# A nanobody against a Balneolaceae STAS domain, one change at a time

The target is a STAS domain-containing protein from Balneolaceae: MNIIDTHKEGQVLSVTIHSHFNLRTKNKIESRLTPGINKLTINLINCNFIDSEGVIFLHEWLKSGNDLLLKKPPPIFFEILEILELDDLWDLENIIIN

The starting binder is a 122-residue nanobody (VHH): QVQLQESGGGLVQAGGSLRLSCAAAGRTDSIDEMGWFRQAPGKEREFVGTMILSGGTTYYADSVKGRFIISRDNAKNTVYLQMNSLKPEDTAVYYCAAEVYDEEDDDYDDYWGQGTQVTVSS

Predicted starting complex, target first:
Amino acid sequence: MNIIDTHKEGQVLSVTIHSHFNLRTKNKIESRLTPGINKLTINLINCNFIDSEGVIFLHEWLKSGNDLLLKKPPPIFFEILEILELDDLWDLENIIIN
Amino acid sequence: QVQLQESGGGLVQAGGSLRLSCAAAGRTDSIDEMGWFRQAPGKEREFVGTMILSGGTTYYADSVKGRFIISRDNAKNTVYLQMNSLKPEDTAVYYCAAEVYDEEDDDYDDYWGQGTQVTVSS
Repeated sequence: MNIIDTHKEGQVLSVTIHSHFNLRTKNKIESRLTPGINKLTINLINCNFIDSEGVIFLHEWLKSGNDLLLKKPPPIFFEILEILELDDLWDLENIIIN
Repeated sequence: QVQLQESGGGLVQAGGSLRLSCAAAGRTDSIDEMGWFRQAPGKEREFVGTMILSGGTTYYADSVKGRFIISRDNAKNTVYLQMNSLKPEDTAVYYCAAEVYDEEDDDYDDYWGQGTQVTVSS
């Protein structure tokens, strides 16, 4: 199930992902990214599955010069970062909130 | 244009069983997937389980696997959540949710019910 909750405030889109962060979830988030939004805050406390499509989306978001905060990413997220060789490119201390 | 109505919540003793129903109305032929979420006081809404309607495939959160069963009525647009071996930790408002594919946006629209309270006493 790829249901998300979103809230916009100023230039920030806040997203809660309730189970799966995959390509369908990415497409839902992208449909909410209106002009002027330059920061994503994503709550992953109840996200039990994330795949490379989800991680690649976040990488492209950062590469475009935007800001990102991730709350409570699951262990699999860090495994995917390492496999994709992105763990050295991301400023994890400023992106991850536990 | 989908409306979801949950029913079947109530008070039950730990170890007991309860069955929730979610009736869908409106453009129900457009529903791709129906599922259940729950929210305990002071916590964020969490996933419980889901059914893909075309094939009947189900998926559950680890905390409810083996205890909760999602089924559907073939003659009606109704999905059920059978909850067995209930624990006090299952106390929450239970929400039905549906994903509907929107051809205009090439994306999925999300619909929620109003919720039904389930209280499991020790």

The site combines the target's N-terminal stretch, M1 to D5, with nearby strand and loop residues (T16, H18, N43) and a basic helical face bearing R24, N27, K28, S31 and R32. The nanobody's framework aromatics F37, F47 and W112 lie against target M1 and I3, while CDR1 and an acidic CDR3 meet the helix. Nanobody residues are numbered sequentially along the chain.

All structures and binding outcomes here are computed, and none is measured. Each candidate is one change to the incumbent, the best design at that point, and is compared with it.

## 1. E33K

Binder E33, in CDR1, rests against target M1. The way I see it, E33K is a predicted loss for binding. The candidate cannot be placed on the target with confidence, so there are no new contacts to read. I suspect a positive charge is unwelcome so near the target's basic helix. The starting design stays.

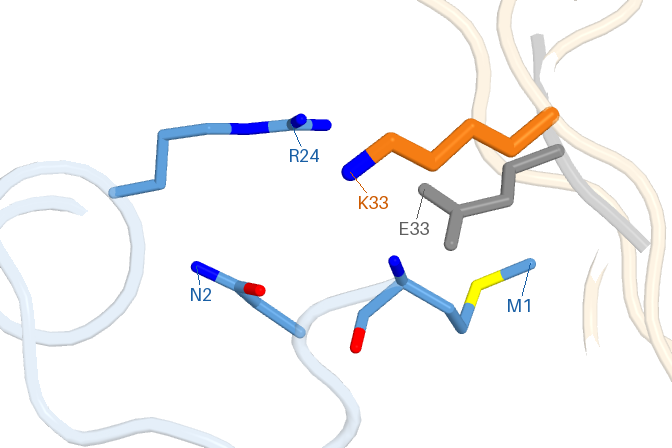
E33K with target M1, N2 and R24, showing the old side chain in gray, the new one in orange and target residues in blue. Dashes in these pictures mark polar contacts in a single prediction; some don't hold up in repeat predictions, and the text doesn't count them.

## 2. D110Q

Binder D110, in CDR3, touches target I3 and K28, hydrogen-bonds to the backbone of I4 and forms a salt bridge with K28. In the presence of D110Q, predicted binding appears diminished. No reliable pose emerges. Glutamine is longer and uncharged, so it probably cannot serve both the backbone and the lysine. The change is dropped.

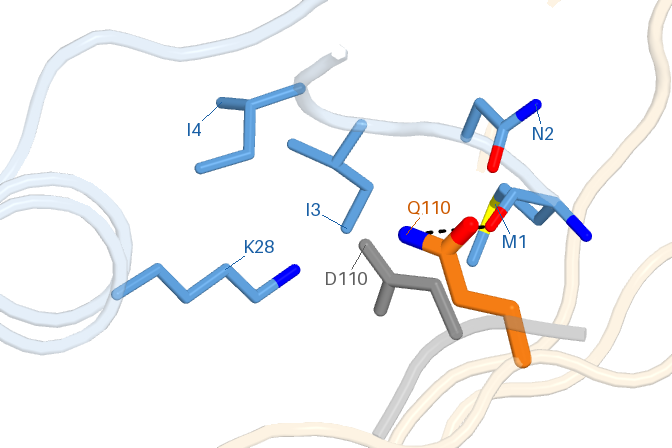
D110Q with the target's M1 to I4 and K28.

## 3. D105R

Binder D105, in CDR3, has no consistent contact with the target. Introduced into the binder, D105R gives a predicted affinity that is improved. The arginine finds no steady partner either. Elsewhere, binder A97 now meets target I3, and binder E99 leaves N2.

These contacts offer no clear explanation, though easing the repulsion within a very acidic loop might help it settle. D105R is carried forward.

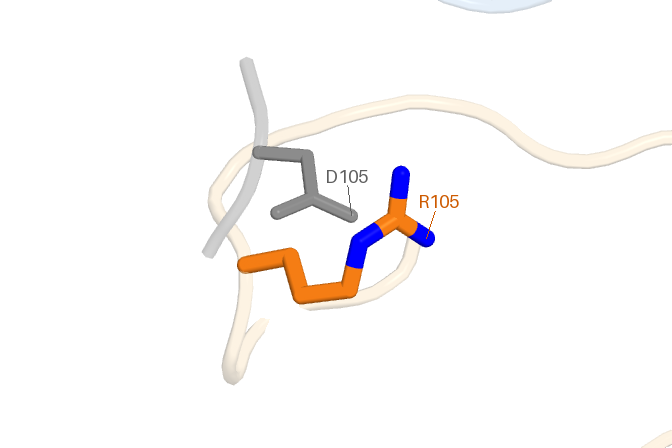
D105R, with the old binder laid onto the new pose and no target residue close enough to draw.

## 4. Y108E

Binder Y108, in CDR3, lies against target R24 and hydrogen-bonds to it. Should the binder carry Y108E, its affinity is expected to fall sharply. The pose becomes uncertain. Glutamate could in principle pair with arginine, but it lacks the flat ring that can support a guanidinium group, and that may matter more. Tyrosine stays.

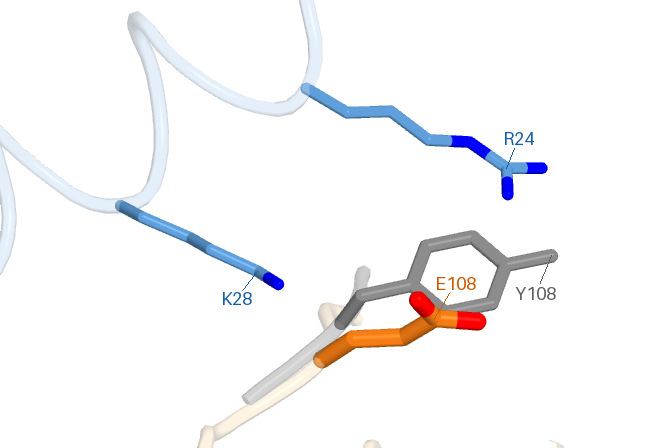
Y108E with target R24 and K28.

## 5. E33Q

Binder E33 still rests on target M1. If E33Q is introduced, the computed verdict for binding is essentially no change. Glutamine keeps the M1 contact, although binder A97 loses its contact with target I3. The negative charge seems dispensable at this stage, provided the replacement is neutral and similar in shape. The incumbent keeps E33.

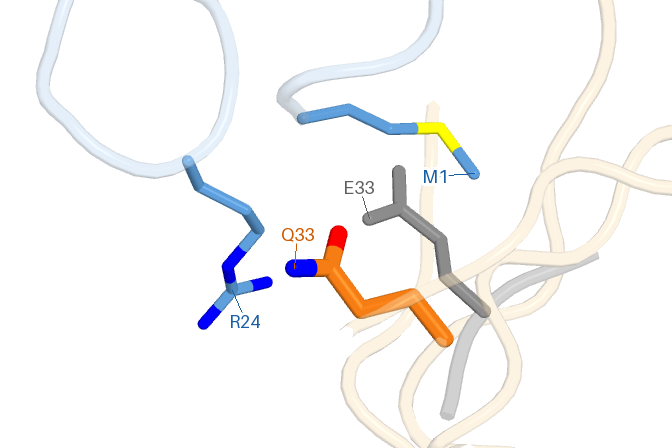
E33Q with target M1 and R24.

## 6. E99D

Binder E99, in CDR3, touches target I3 and K28 and forms salt bridges with both R24 and K28. Compared with the incumbent, E99D produces much tighter predicted binding. Aspartate keeps both bridges and the I3 contact, while giving up the packing against K28. Binder D109 also gains a salt bridge with target R32.

My inference is that the shorter side chain delivers the same charge with less bulk and flexibility, letting CDR3 seat better against the helix. E99D joins D105R in the incumbent.

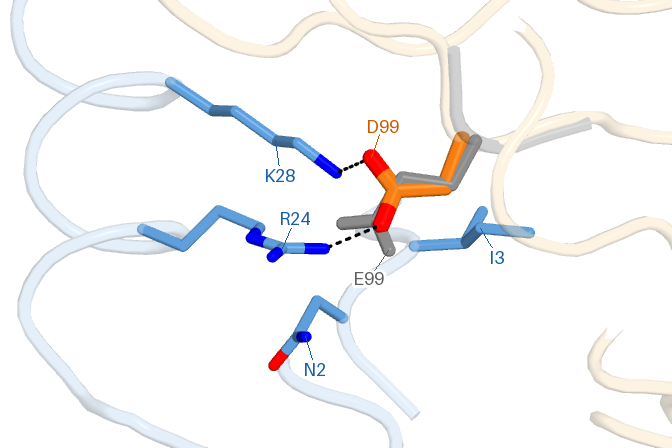
E99D with target N2, I3, R24 and K28.

## 7. T50I

Binder T50, in CDR2, touches target M1. As I read the prediction, T50I is a gain for binding. Isoleucine keeps that contact, and binder E33 now hydrogen-bonds to both the backbone and the side chain of target N2.

Exchanging a hydroxyl for hydrocarbon plausibly gives the methionine a better hydrophobic seat beside binder F37 and F47, which may steady the target's N-terminus. T50I is carried forward.

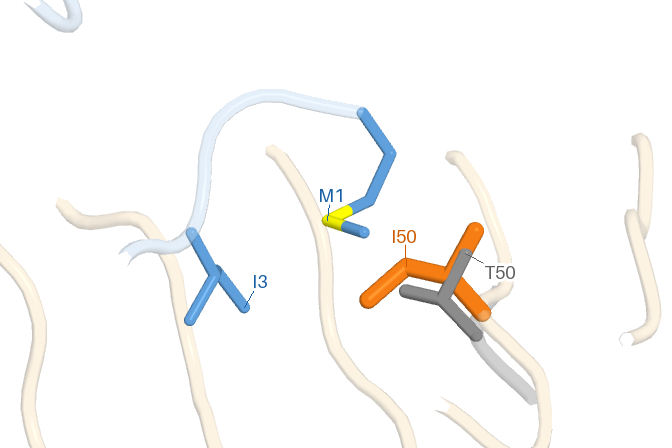
T50I with target M1 and I3.

## 8. E33D

Binder E33 now has its M1 contact and two hydrogen bonds to target N2. With E33D present, modelled binding appears weaker. Aspartate only grazes M1 and I3, and the bonds to N2 are gone. Since glutamine was tolerated earlier, reach probably matters more here than negative charge. The shortening that helped at position 99 does not transfer, and E33 stays.

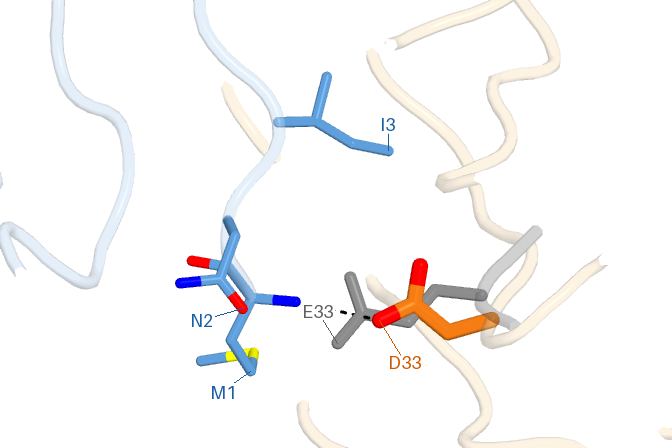
E33D with target M1, N2 and I3.

## 9. R105K

In the current incumbent, binder R105 just brushes target N27 and S31. R105K gives a predicted affinity that is conserved. Lysine makes no consistent target contact, which suggests that the earlier gain at this position needs nothing specific to arginine. Adding a positive charge or simply removing the aspartate could account for it. R105 is retained.

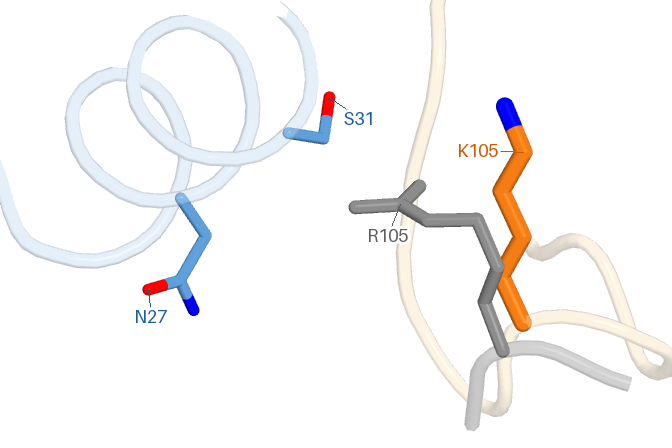
R105K with target N27 and S31.

## 10. Y108K

Binder Y108 rests against target R24. Should the binder carry Y108K, its predicted affinity will drop steeply. Lysine leaves R24 and lies against N27 and S31. The binder also loses a hydrogen bond from E33 to target N2, another from D107 to N27, and the contact between F37 and M1.

A flexible cation is a poor partner for arginine, and the disturbance appears to spread across the interface. The change is dropped.

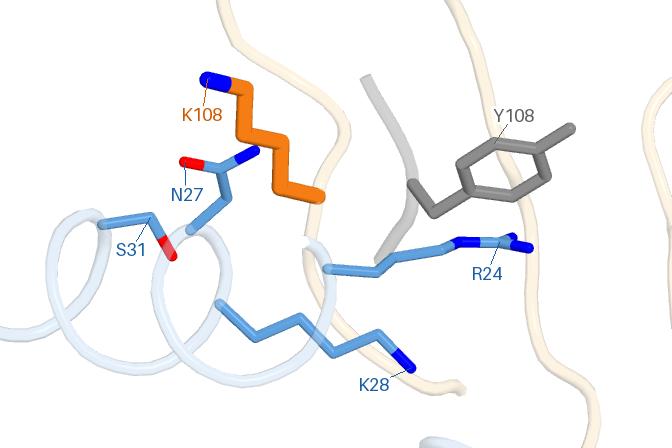
Y108K with target R24, N27, K28 and S31.

## 11. Y108L

The residue replaced is again binder Y108, with its ring on target R24. With Y108L, the computed verdict is severe impairment. Leucine shifts to N27 and S31, with a backbone hydrogen bond to R32, and binder Y101 takes up contact with R24. The E33 bond to target N2 and the D107 bond to N27 disappear, as does binder R45's packing against D5.

Hydrophobicity alone seems insufficient, perhaps because a branched side chain offers arginine no flat face. Y108 stays.

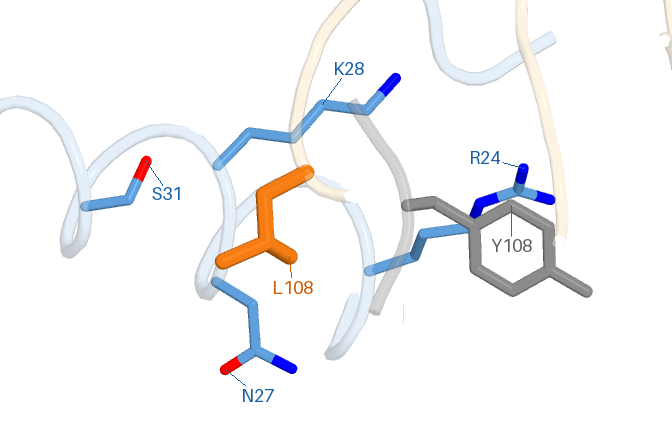
Y108L with target R24, N27, K28 and S31.

## 12. D109S

Binder D109, in CDR3, forms the salt bridge with target R32 that arrived with E99D. Set against the incumbent, D109S produces equivalent predicted binding. Serine loses the bridge and only skims K28. That ion pair therefore seems to contribute little, and is unlikely to be the main source of the gain from E99D. The incumbent keeps D109.

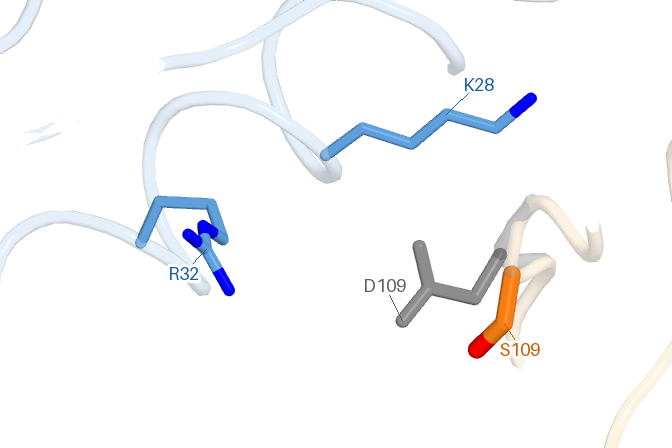
D109S with target K28 and R32.

## 13. D110M

Binder D110 still links the target's I4 backbone to K28 while touching I3. To my eye, D110M is a heavy predicted loss for binding. The candidate has no dependable pose. Methionine might suit I3, but it can replace neither the salt bridge nor a good hydrogen bond, and those are probably what this position is for. D110 stays.

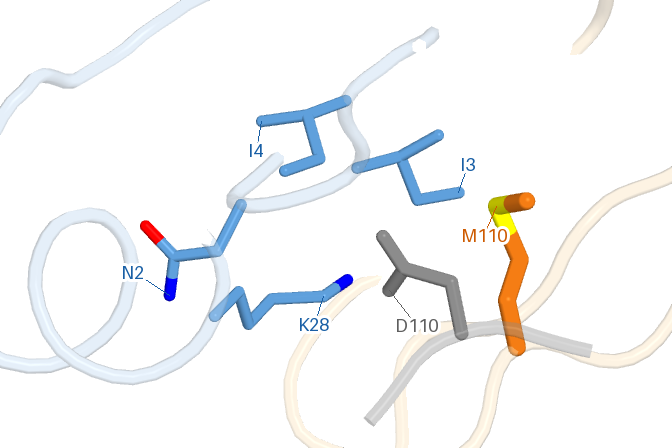
D110M with target N2, I3, I4 and K28.

## 14. Y108D

Binder Y108 contributes its packing against target R24. In the presence of Y108D, predicted binding appears greatly diminished. Aspartate does form a salt bridge with R24, and binder Y101 moves against that arginine too. The hydrogen bonds from binder E33 to N2 and from D107 to N27 are lost.

Even with an ion pair in place, an acid apparently cannot stand in for the ring, perhaps because binder D32 and D99 already answer R24's charge. The change is dropped.

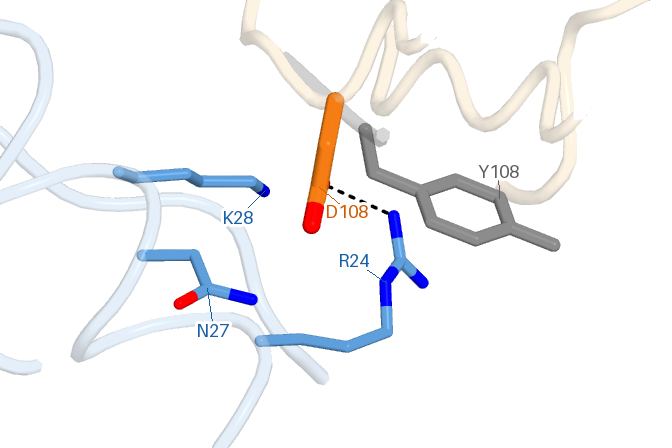
Y108D with target R24, N27 and K28.

## 15. D107I

Binder D107, in CDR3, touches target N27 and hydrogen-bonds to it. Introduced here, D107I leaves the computed affinity about where it was. Isoleucine gives up N27 and makes only glancing contact with S31. The hydrogen bond looks expendable, so its loss probably does not explain the poor results at position 108. The incumbent keeps D107.

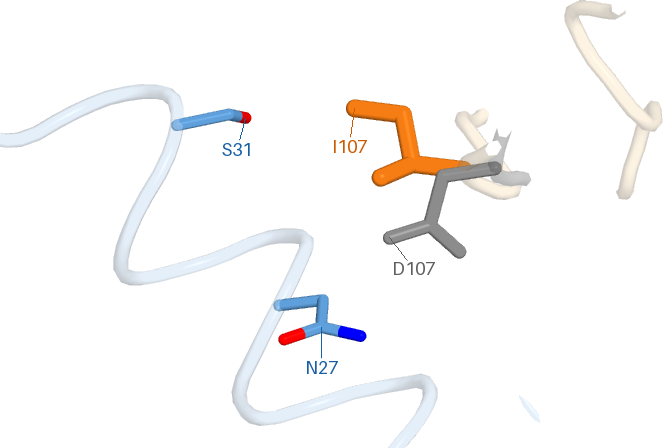
D107I with target N27 and S31.

## 16. Y108W

Binder Y108 presents a phenol ring to target R24. Should the binder carry Y108W, its affinity is expected to hold steady. Tryptophan stays against R24, consistent with the arginine favoring an aromatic face. Binder E33 again loses a hydrogen bond to target N2, this time without a net penalty, so that bond is also an unlikely cause of the earlier drops. Y108 is retained.

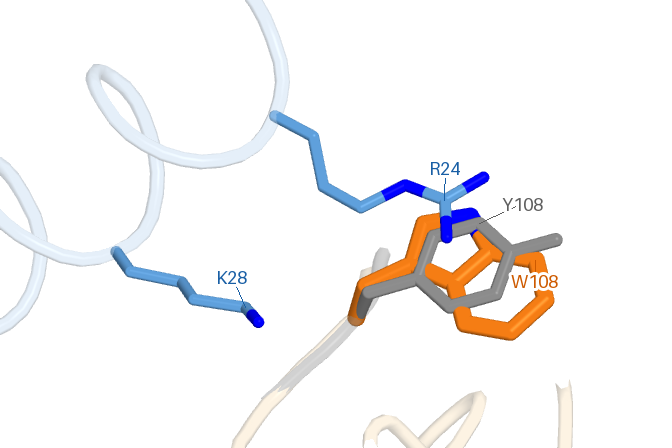
Y108W with target R24 and K28.

## 17. D110N

Binder D110 holds its contacts with target I3, the I4 backbone and K28. If D110N is introduced, the predicted verdict is major impairment. No trustworthy pose is found. Asparagine nearly matches aspartate in size and can still hydrogen-bond, so this is the clearest sign that the negative charge itself matters, presumably for pairing with K28. D110 stays.

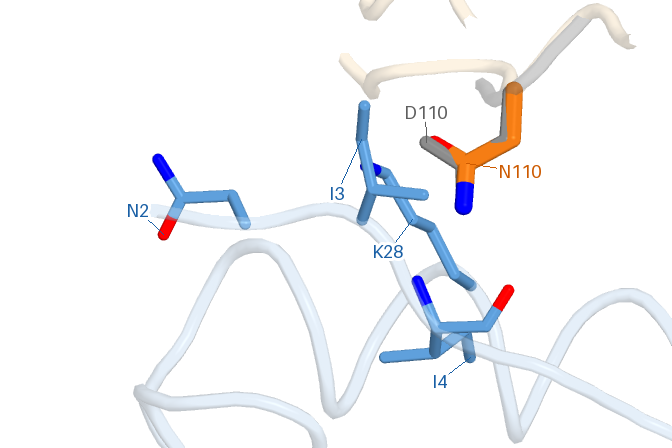
D110N laid onto the earlier design's pose, with target N2, I3, I4 and K28.

## 18. I50V

Binder I50 sits against target M1. Compared with the incumbent, I50V produces much the same modelled binding. Valine keeps the contact. Because it is about the size of the original threonine, the benefit of T50I probably comes from nonpolar character more than from added bulk. I50 is retained.

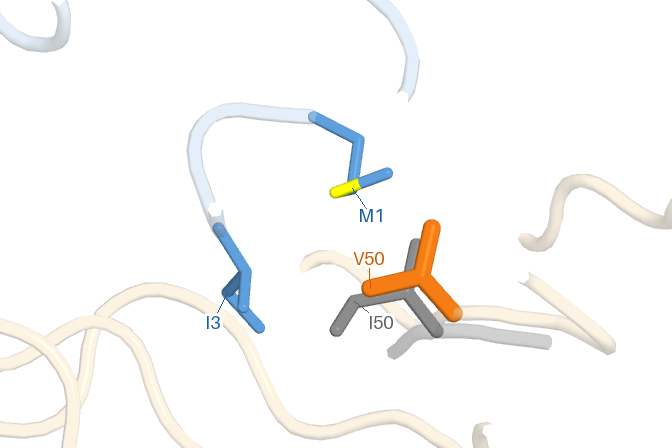
I50V with target M1 and I3.

## 19. Y108F

Binder Y108 lies on target R24, with no hydrogen bond to it in this incumbent. The way I see it, Y108F is a non-event for predicted binding. Phenylalanine keeps the R24 contact, suggesting that the ring does the work and the hydroxyl is optional. The incumbent stands.

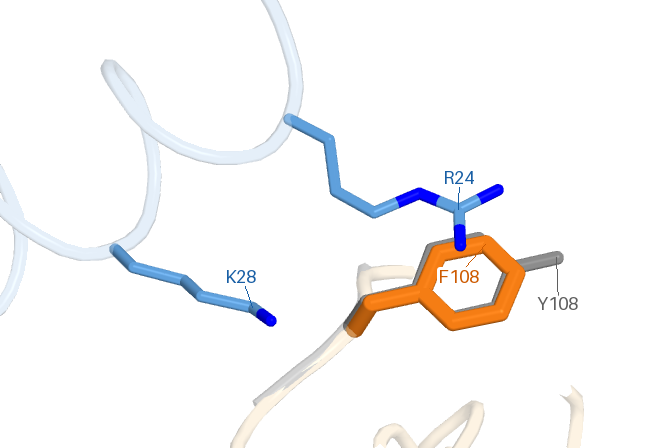
Y108F with target R24 and K28.

## The resulting design

The best design of the run carries T50I/E99D/D105R: QVQLQESGGGLVQAGGSLRLSCAAAGRTDSIDEMGWFRQAPGKEREFVGIMILSGGTTYYADSVKGRFIISRDNAKNTVYLQMNSLKPEDTAVYYCAADVYDEERDDYDDYWGQGTQVTVSS

Its predicted binding is far better than that of the starting nanobody, and its interface is modelled with confidence. E99D makes the largest single step.

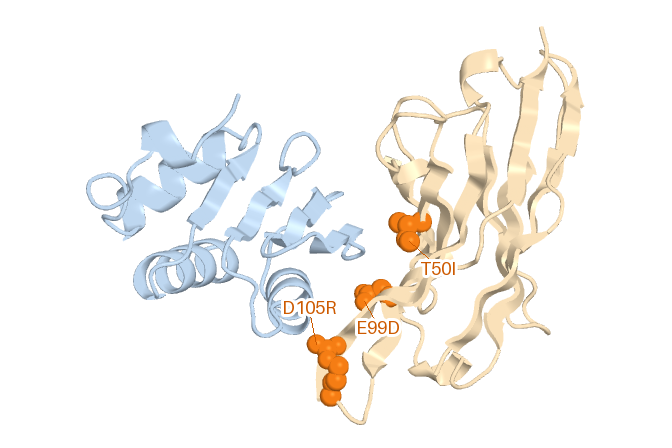
The whole final complex, with the target in pale blue, the binder in pale orange and the side chains that differ from the start as orange spheres.

## What this target wants

At the target's N-terminus, the predictions favor a nonpolar seat for M1 and I3. Binder F37, F47, A97 and W112 supply much of it, though none of them was varied. Position 50 does better with isoleucine than threonine, and valine serves about equally. Position 33 favors the reach of glutamate, with glutamine tolerated on an earlier incumbent, while aspartate and lysine are best avoided.

At the helix, the predictions favor precisely placed aspartates and one aromatic ring. Binder D99 bridges target R24 and K28 and does much better than glutamate. D110 joins K28 to the I4 backbone, and glutamine, methionine and even asparagine are all costly there. Position 108 needs tyrosine, phenylalanine or tryptophan against R24, and every acidic, basic or aliphatic replacement tried brings a large predicted loss.

The rest of the tested CDR3 is more forgiving. The contacts of binder D107 with target N27 and of D109 with R32 can each be given up with little predicted effect, and position 105 prefers arginine or lysine to aspartate despite hardly meeting the target. Although the site is basic, the predictions reward negative charge only at particular positions, and never at the expense of the ring on R24.